# Mutating a minibinder against bacilliredoxin BrxB

The target was bacilliredoxin BrxB: MNMDFNLFMNDIVRQARQEITAAGYTELKTAEEVDEALTKKGTTLVMVNSVCGCAGGIARPAAYHSVHYDKRPDQLVTVFAGQDKEATARARDYFEGYPPSSPSFAILKDGKIMKMVERHEIEGHEPMAVVAKLQEAFEEYCEEV

The starting binder: DRILRAFINLLREFRRFYRIFLFYYRRASSDRDRREIVRSFEKMADNFAEEFEELAEQYRYHQ

Predicted complex (target, then binder):
């Protein structure tokens, strides 16, 4: 029985982190970690995590299911908007030309932004529709693994 | 449209957390417990504030 509001709120954040890391994404919590990850050669999928309902109901399920595909990103990473503010702000510097969006997905190739799937493309859609958008981008930018 | 729905949904989510906050705040057994509850709610409220600002910026960008 949860008798503590602090435990309730901490569990929401903990579960959101656990869901995305269990899906194979590496959490980036500092600007240095973001720079190291997002400048690598190859393709990188960045999931911008959030405590909001559409992150949990749509974005994280889509993140989990999208990577079971022959053409997929070389790296899977995540930043947590509102929780890991330094890392999130730094990742957004790489998303040139796009407004901040959470939840969201960014596909980078060789350190350059190629595509964003923004909150308005996630919220109100079925998770598998978001998976289809991601896999379409993987077809365009990723090598077969 | 989708951005307006996003504002409404986010407001409803914030209302849900506020109601949960009130439930614990009213039942807290000490001033120390009440202060901890307020601090935790403030952190979550800051998250919501950032998301509202993001939606506003997206609205201006995608008009």
């Amino acid at each position: 029985m949860n008798m503590d509001f602090n435990l309730f709120m901490n569990d929401i954040v903990r579960q959101a982190r656990q869901e995305i890391t269990a899906a194979g994404y590496t959490e980036l919590k500092t600007a240095e970690e973001v720079d190291e990850a997002l400048t690598k050669k190859g393709t990188t999928l960045v999931m911008v995590n959030s405590v909001c309902g559409c992150a949990g109901g749509i974005a994280r399920p889509a993140a989990y299911h999208s990577v079971h595909y022959d053409k997929r990103p070389d790296q899977l990473v995540t930043v947590f908007a509102g929780q890991d503010k330094e890392a999130t702000a730094r990742a957004r510097d790489y998303f040139e030309g796009y407004p901040p969006s959470s939840p969201s997905f960014a596909i980078l190739k060789d350190g350059k932004i190629m595509k964003m799937v923004e909150r308005h493309e996630i919220e109100g859609h079925e998770p598998m529709a978001v998976v289809a958008k991601l896999q379409e981008a993987f077809e365009e930018y990723c090598e077969e693994v | 449209d989708r951005i307006l729905r996003a504002f409404i949904n986010l407001l409803r989510e914030f209302r849900r957390f506020y109601r949960i906050f009130l439930f614990y705040y009213r039942r807290a057994s000490s001033d120390r417990d009440r202060r901890e509850i307020v601090r935790s709610f403030e952190k979550m409220a800051d998250n919501f504030a950032e998301e509202f600002e993001e939606l506003a910026e997206q609205y201006r960008y995608h008009q």

All structures and changes in binding described here were computed, and none was measured.

## Round 1

S40T/N47M/H62Y was predicted to strengthen binding and became the reference, the design on which further mutations were made. On the binder's second helix, Thr40 kept serine's hydrogen bond to target Asn6 and added packing against Asn6 and Met9. Met47 reached target Val51, while Tyr62 retained the bond to target Glu118 and lay against Pro99 and His120. Extra packing with the hydrogen bonds intact probably helped, though no mutation was tested alone.

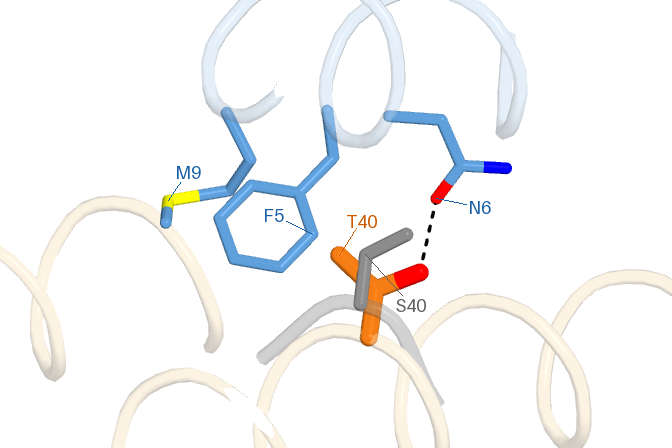
S40T beside target Phe5, Asn6 and Met9, with the old side chain gray, the new one orange and target residues blue. Throughout, dashed lines are the polar contacts of just the one model drawn; only those that persist from model to model count as bonds in the text.

## Round 2

With I3S/Y24K/T40L, computed binding went down. Leu40, lacking a hydroxyl, lost the hydrogen bond to target Asn6, and its contact with Met9 also disappeared. Lys24 still met target Asp4 and Phe5, but without an aromatic ring. Binder position 3 made no lasting contact either way.

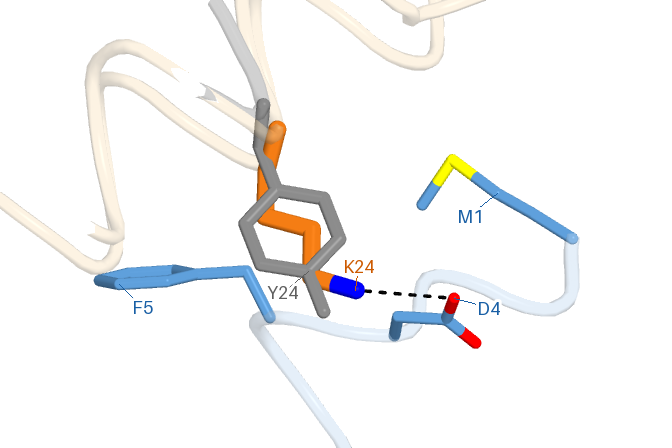
Y24K with target Met1, Asp4 and Phe5.

## Round 3

T40A/E54W/Y61L was predicted to bind far worse. The complex could not be modelled reliably, leaving only the old contacts as clues. Binder Glu54 had formed a salt bridge with target Arg92 and hydrogen bonds with Ser102, which bulky, neutral tryptophan was unlikely to replace. The hydroxyls of binder Thr40 and Tyr61 were also gone.

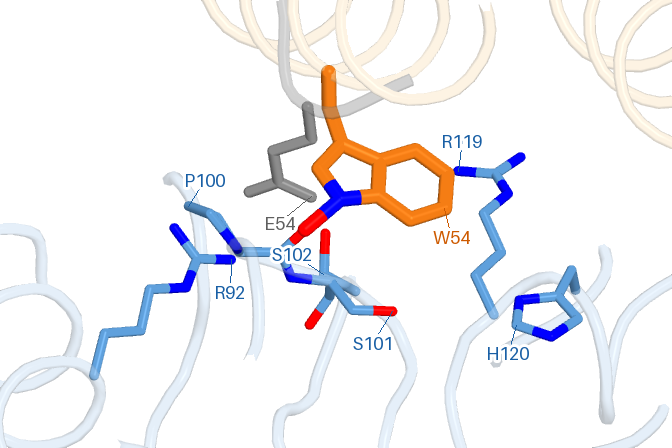
E54W among target Arg92, Pro100, Ser101 and Ser102.

## Round 4

Y24G/D33T/L55Y sent computed binding sharply down. Gly24 gave up tyrosine's contacts with target Asp4 and Phe5 and may have destabilized the first helix, while Thr33 lost touch with target Asn2. Tyr55 gained a hydrogen bond to target Arg119, which did not rescue the combination.

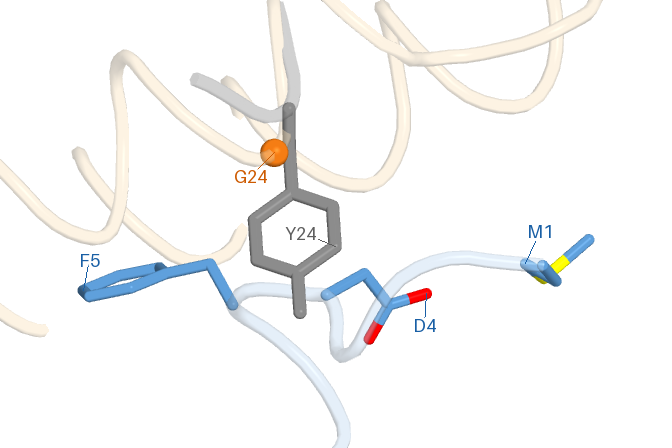
Y24G near target Met1, Asp4 and Phe5.

## Round 5

E13D/E51H/E54N was predicted to weaken binding greatly. Replacing binder Glu51 and Glu54 removed their salt bridges to target Arg119 and Arg92, and binder Glu50 also parted from target Lys85. His51 found a hydrogen bond to target Ser102, but this basic surface appeared to need acidic partners. The shorter Asp13 no longer reached target Cys52.

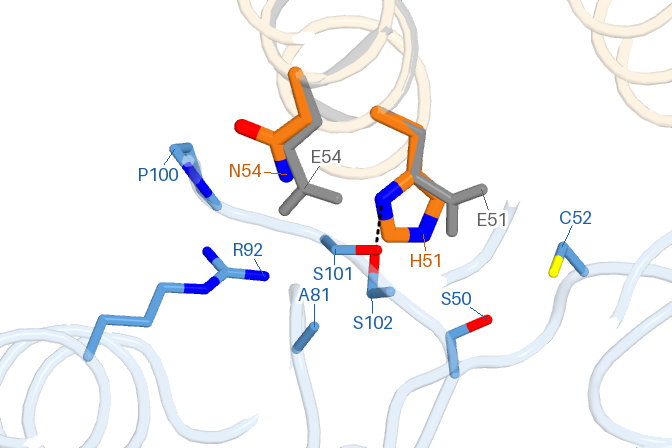
E54N/E51H with target Ser50, Ala81, Arg92 and Ser102.

## Round 6

Computed binding was essentially unchanged by R39E/M47N/Q58S, so the reference stayed. Asn47 lost contact with target Val51, and Ser58 remained against target Pro99 but dropped the hydrogen bonds to Ser101 and Glu118. These interactions seemed dispensable, unless Glu39, which had no stable target contact, compensated indirectly.

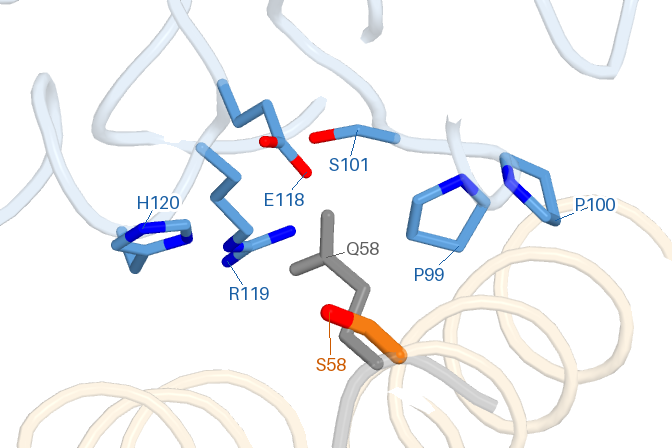
Q58S beside target Pro99, Ser101 and Glu118.

## Round 7

R16G/F17Y/Q58A was predicted to bind worse than the reference. Tyr17 covered target Phe8, Met9 and Ile12 as phenylalanine had. Ala58 lost glutamine's hydrogen bonds and, unlike serine, only grazed target Pro99. That reduced packing, or a helix loosened by Gly16, could explain the decline.

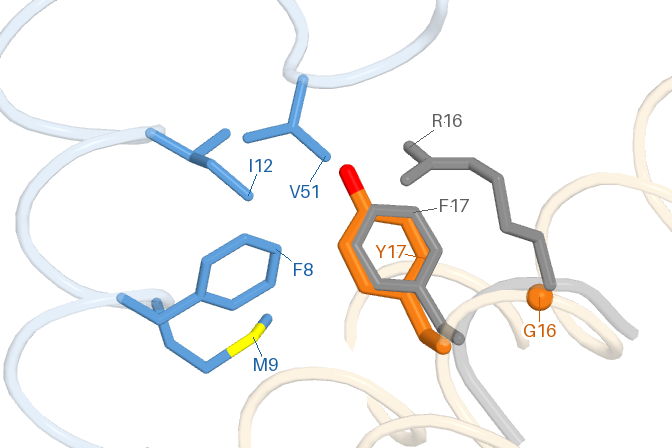
F17Y/R16G with target Phe8, Met9 and Ile12.

## Round 8

F17Y/F41L/Q58A lowered computed binding. Tyr17 again kept the same neighbors, and Ala58 again made little contact. Leu41 only brushed target Phe5, where binder Phe41 had rested, suggesting that the larger ring filled this space better.

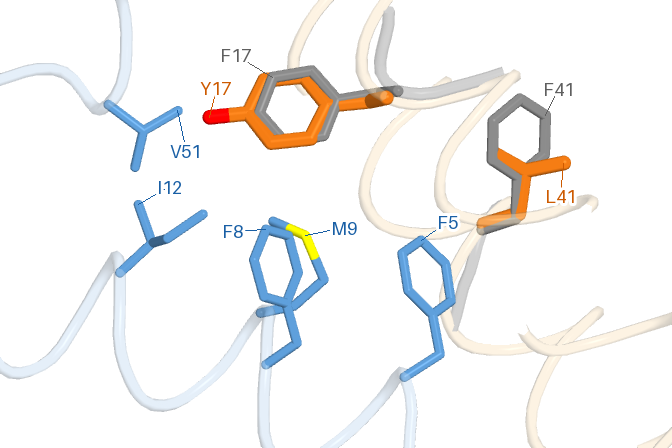
F17Y/F41L beside target Phe5, Phe8, Met9 and Ile12.

## Round 9

For I20V/D33L/Y62L, the prediction was much weaker binding. Val20 still met target Phe5 and Phe8, but Leu33 lost target Asn2. The likelier cost was Leu62, which reproduced neither tyrosine's packing against target Pro99, Glu118 and His120 nor its hydrogen bond to Glu118.

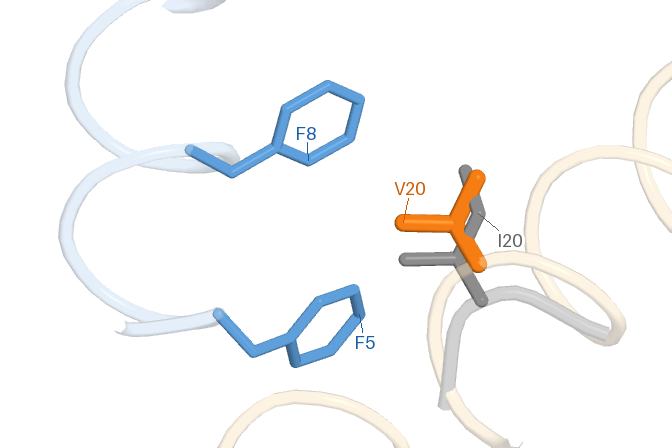
I20V with target Phe5 and Phe8.

## Round 10

L10F/E13D/Q58I was predicted to weaken binding. Asp13 kept the bond to the backbone of target Gly53 but lost Cys52. Nonpolar Ile58 touched target Ser101 in place of glutamine's hydrogen bonds and Pro99 contact, and Phe10 found no lasting partner. Binder Glu51 also lost its bond to target Ser50, so several small losses may have accumulated.

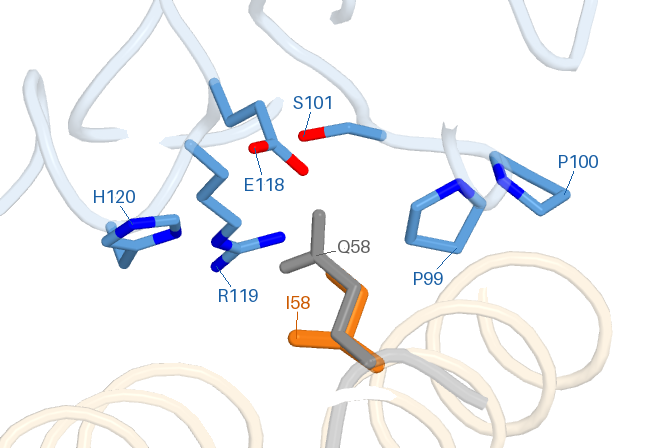
Q58I near target Pro99, Ser101 and Glu118.

## Round 11

Computed binding fell with I37V/E54D/L55I. Asp54 preserved the salt bridge to target Arg92 but not the hydrogen bonds to Ser102, suggesting that length mattered here as well as charge. Val37 kept target Phe5 and lost Asn2, while Ile55 made fuller contact with target Arg119.

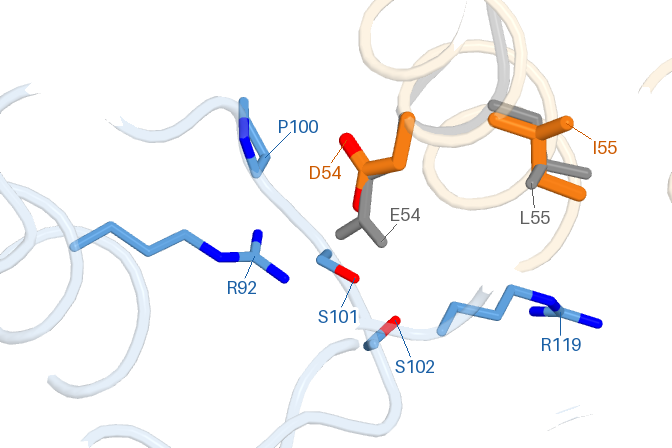
E54D/L55I with target Arg92, Ser102 and Arg119.

## Round 12

F17Y/F48Y/E57I was predicted to bind better and became the new reference. Tyr48 edged up to target Val51 and Cys52, which phenylalanine had not steadily reached. Ile57 lost target Pro99 but set a nonpolar side chain against Pro100, plausibly a better match than glutamate. Tyr17 kept the same contacts and had also appeared in two unfavorable combinations, so its contribution was unclear.

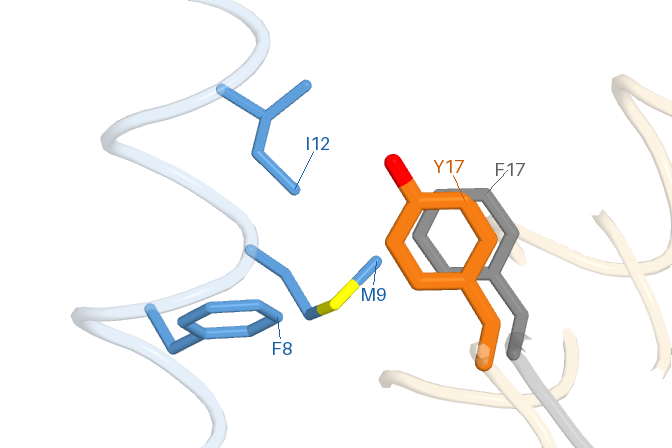
F17Y against target Phe8, Met9 and Ile12.

## Round 13

With I8V/M44F/E50D, computed binding went up, and this design took over as the reference. Phe44 replaced a flexible methionine with a rigid ring against target Met9. Asp50 kept the salt bridge to target Lys85, and binder Asp46 now joined it. Either change may have helped, whereas Val8 had no stable contact with the target.

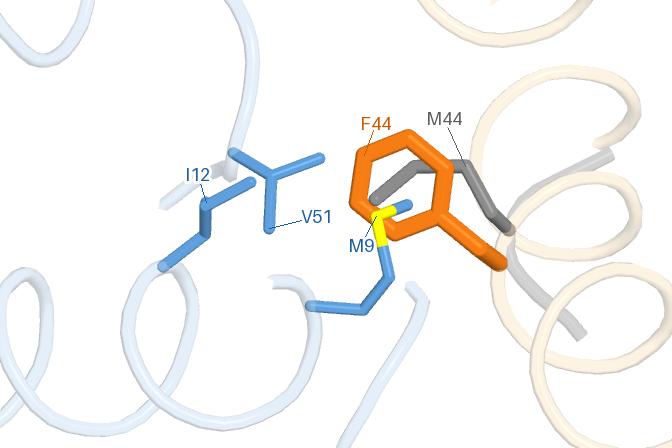
M44F with target Met9, Ile12 and Val51.

## Round 14

N9K/Y24I/E54L was predicted to bind much worse. Leu54 lay against target Pro100 and Ser101 but could not replace glutamate's polar links to Arg92 and Ser102, probably a major loss. Lys9 gave up asparagine's hydrogen bond to target Glu123 and formed no salt bridge despite its opposite charge. Ile24 retained target Met3 and Phe5.

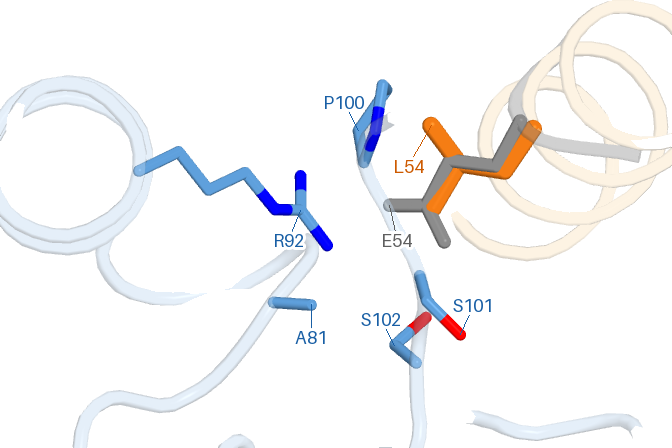
E54L among target Arg92, Pro100, Ser101 and Ser102.

## Round 15

F41L/L55Y/I57M brought a large drop in computed binding. Leu41 again made only glancing contact with target Phe5, and the bridge from binder Asp46 to target Lys85 disappeared. Met57 stayed on target Pro100. Tyr55 bonded to target Arg119, as in round 4, so its bulk may have carried a cost that the contacts did not reveal.

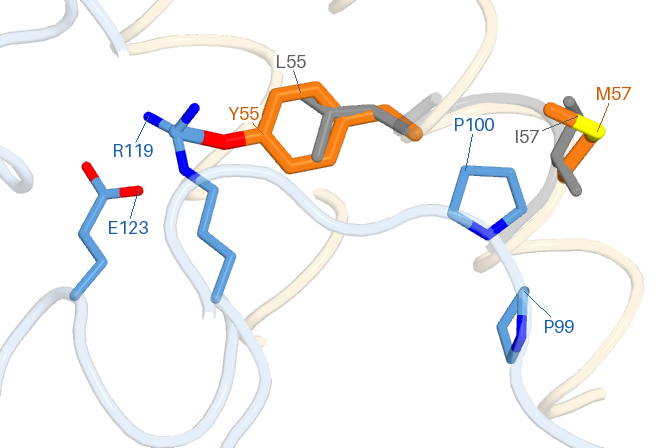
L55Y/I57M near target Pro99, Pro100 and Arg119.

## Round 16

Weaker binding was predicted for A6L/T40S/Y62H. Ser40 and His62, both starting residues, kept their hydrogen bonds to target Asn6 and Glu118 but shed the packing gained in round 1. This supported a role for that packing, although Leu6, newly against target Arg119, His120 and Glu123, could also have affected the result.

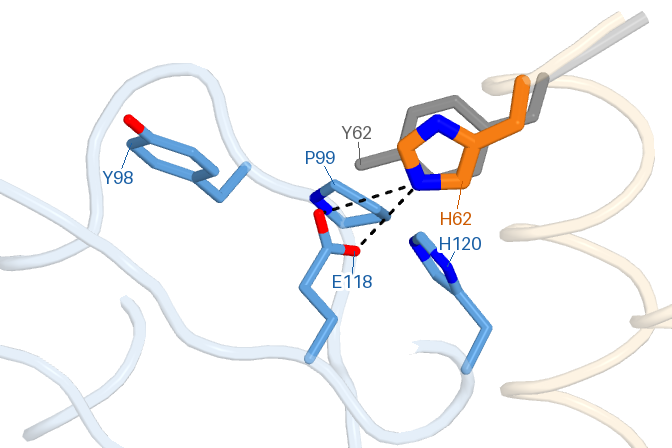
Y62H beside target Pro99, Glu118 and His120.

## Round 17

E13R/Y48F/Y62I was predicted to weaken binding severely. Ile62, like leucine before it, failed to engage the target, and Phe48 lost target Val51. Arg13 moved the backbone hydrogen bond from target Gly53 to Val51 while reversing the charge. Its effect could not be separated from the loss of the tyrosines.

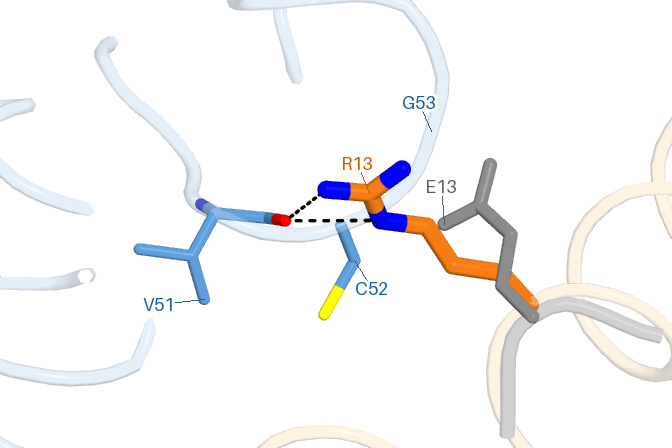
E13R with target Val51, Cys52 and Gly53.

## Round 18

After N9K/D50A/Q58W, computed binding fell steeply. Target Lys85 lost its salt bridges to binder positions 46 and 50, and Lys9 again failed to bond with target Glu123. Trp58 kept a bond to target Glu118 and reached His120 but left Pro99, Pro100 and Ser101. The lost polar pairings probably contributed.

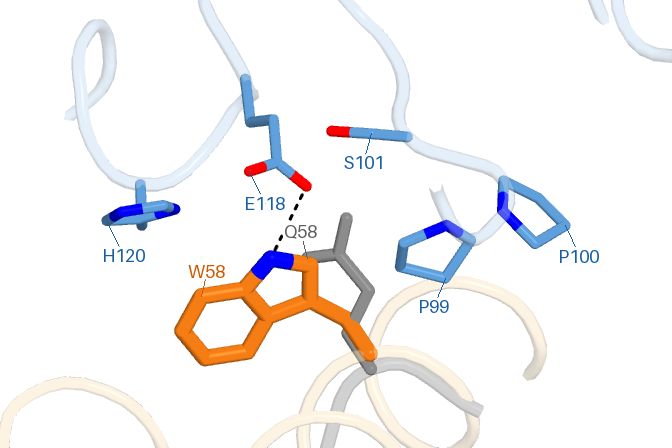
Q58W among target Pro99, Ser101, Glu118 and His120.

## The resulting design

The best design came from round 13 and was predicted to bind far better than the start. It carried I8V/F17Y/S40T/M44F/N47M/F48Y/E50D/E57I/H62Y.

Its sequence: DRILRAFVNLLREFRRYYRIFLFYYRRASSDRDRREIVRTFEKFADMYADEFEELAIQYRYYQ

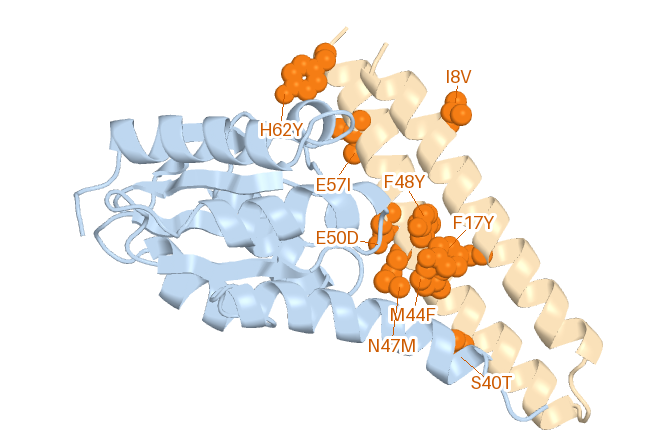
The final complex, with the target pale blue, the binder pale orange and side chains that differ from the start as orange spheres.

## What BrxB wants from a binder

Because mutations came in groups, preferences at single positions are inferences. Over target Phe5, Phe8, Met9 and Ile12, the predictions favored a hydrophobic, largely aromatic surface, supplied by binder Tyr17, Ile20, Phe21, Tyr24, Ile37, Phe41 and Phe44. Binder Thr40 suited this patch by combining packing with a hydrogen bond to target Asn6.

Opposite the target's basic residues, they favored acids: Asp46 and Asp50 for target Lys85, Glu51 for target Arg119, and especially Glu54, long enough to link target Arg92 and Ser102. Around target Pro99 and Pro100, they favored binder Ile57, Tyr61 and Tyr62, the last also bonding to target Glu118. Binder Asn9 and Glu13 were best left paired with target Glu123 and the Gly53 backbone.

The predictions disfavored designs that replaced binder Glu54, put an aliphatic side chain at position 62, shrank Phe41, or introduced Lys9, Tyr55 or a glycine in the first helix. They generally favored adding contact while keeping the existing salt bridges and hydrogen bonds.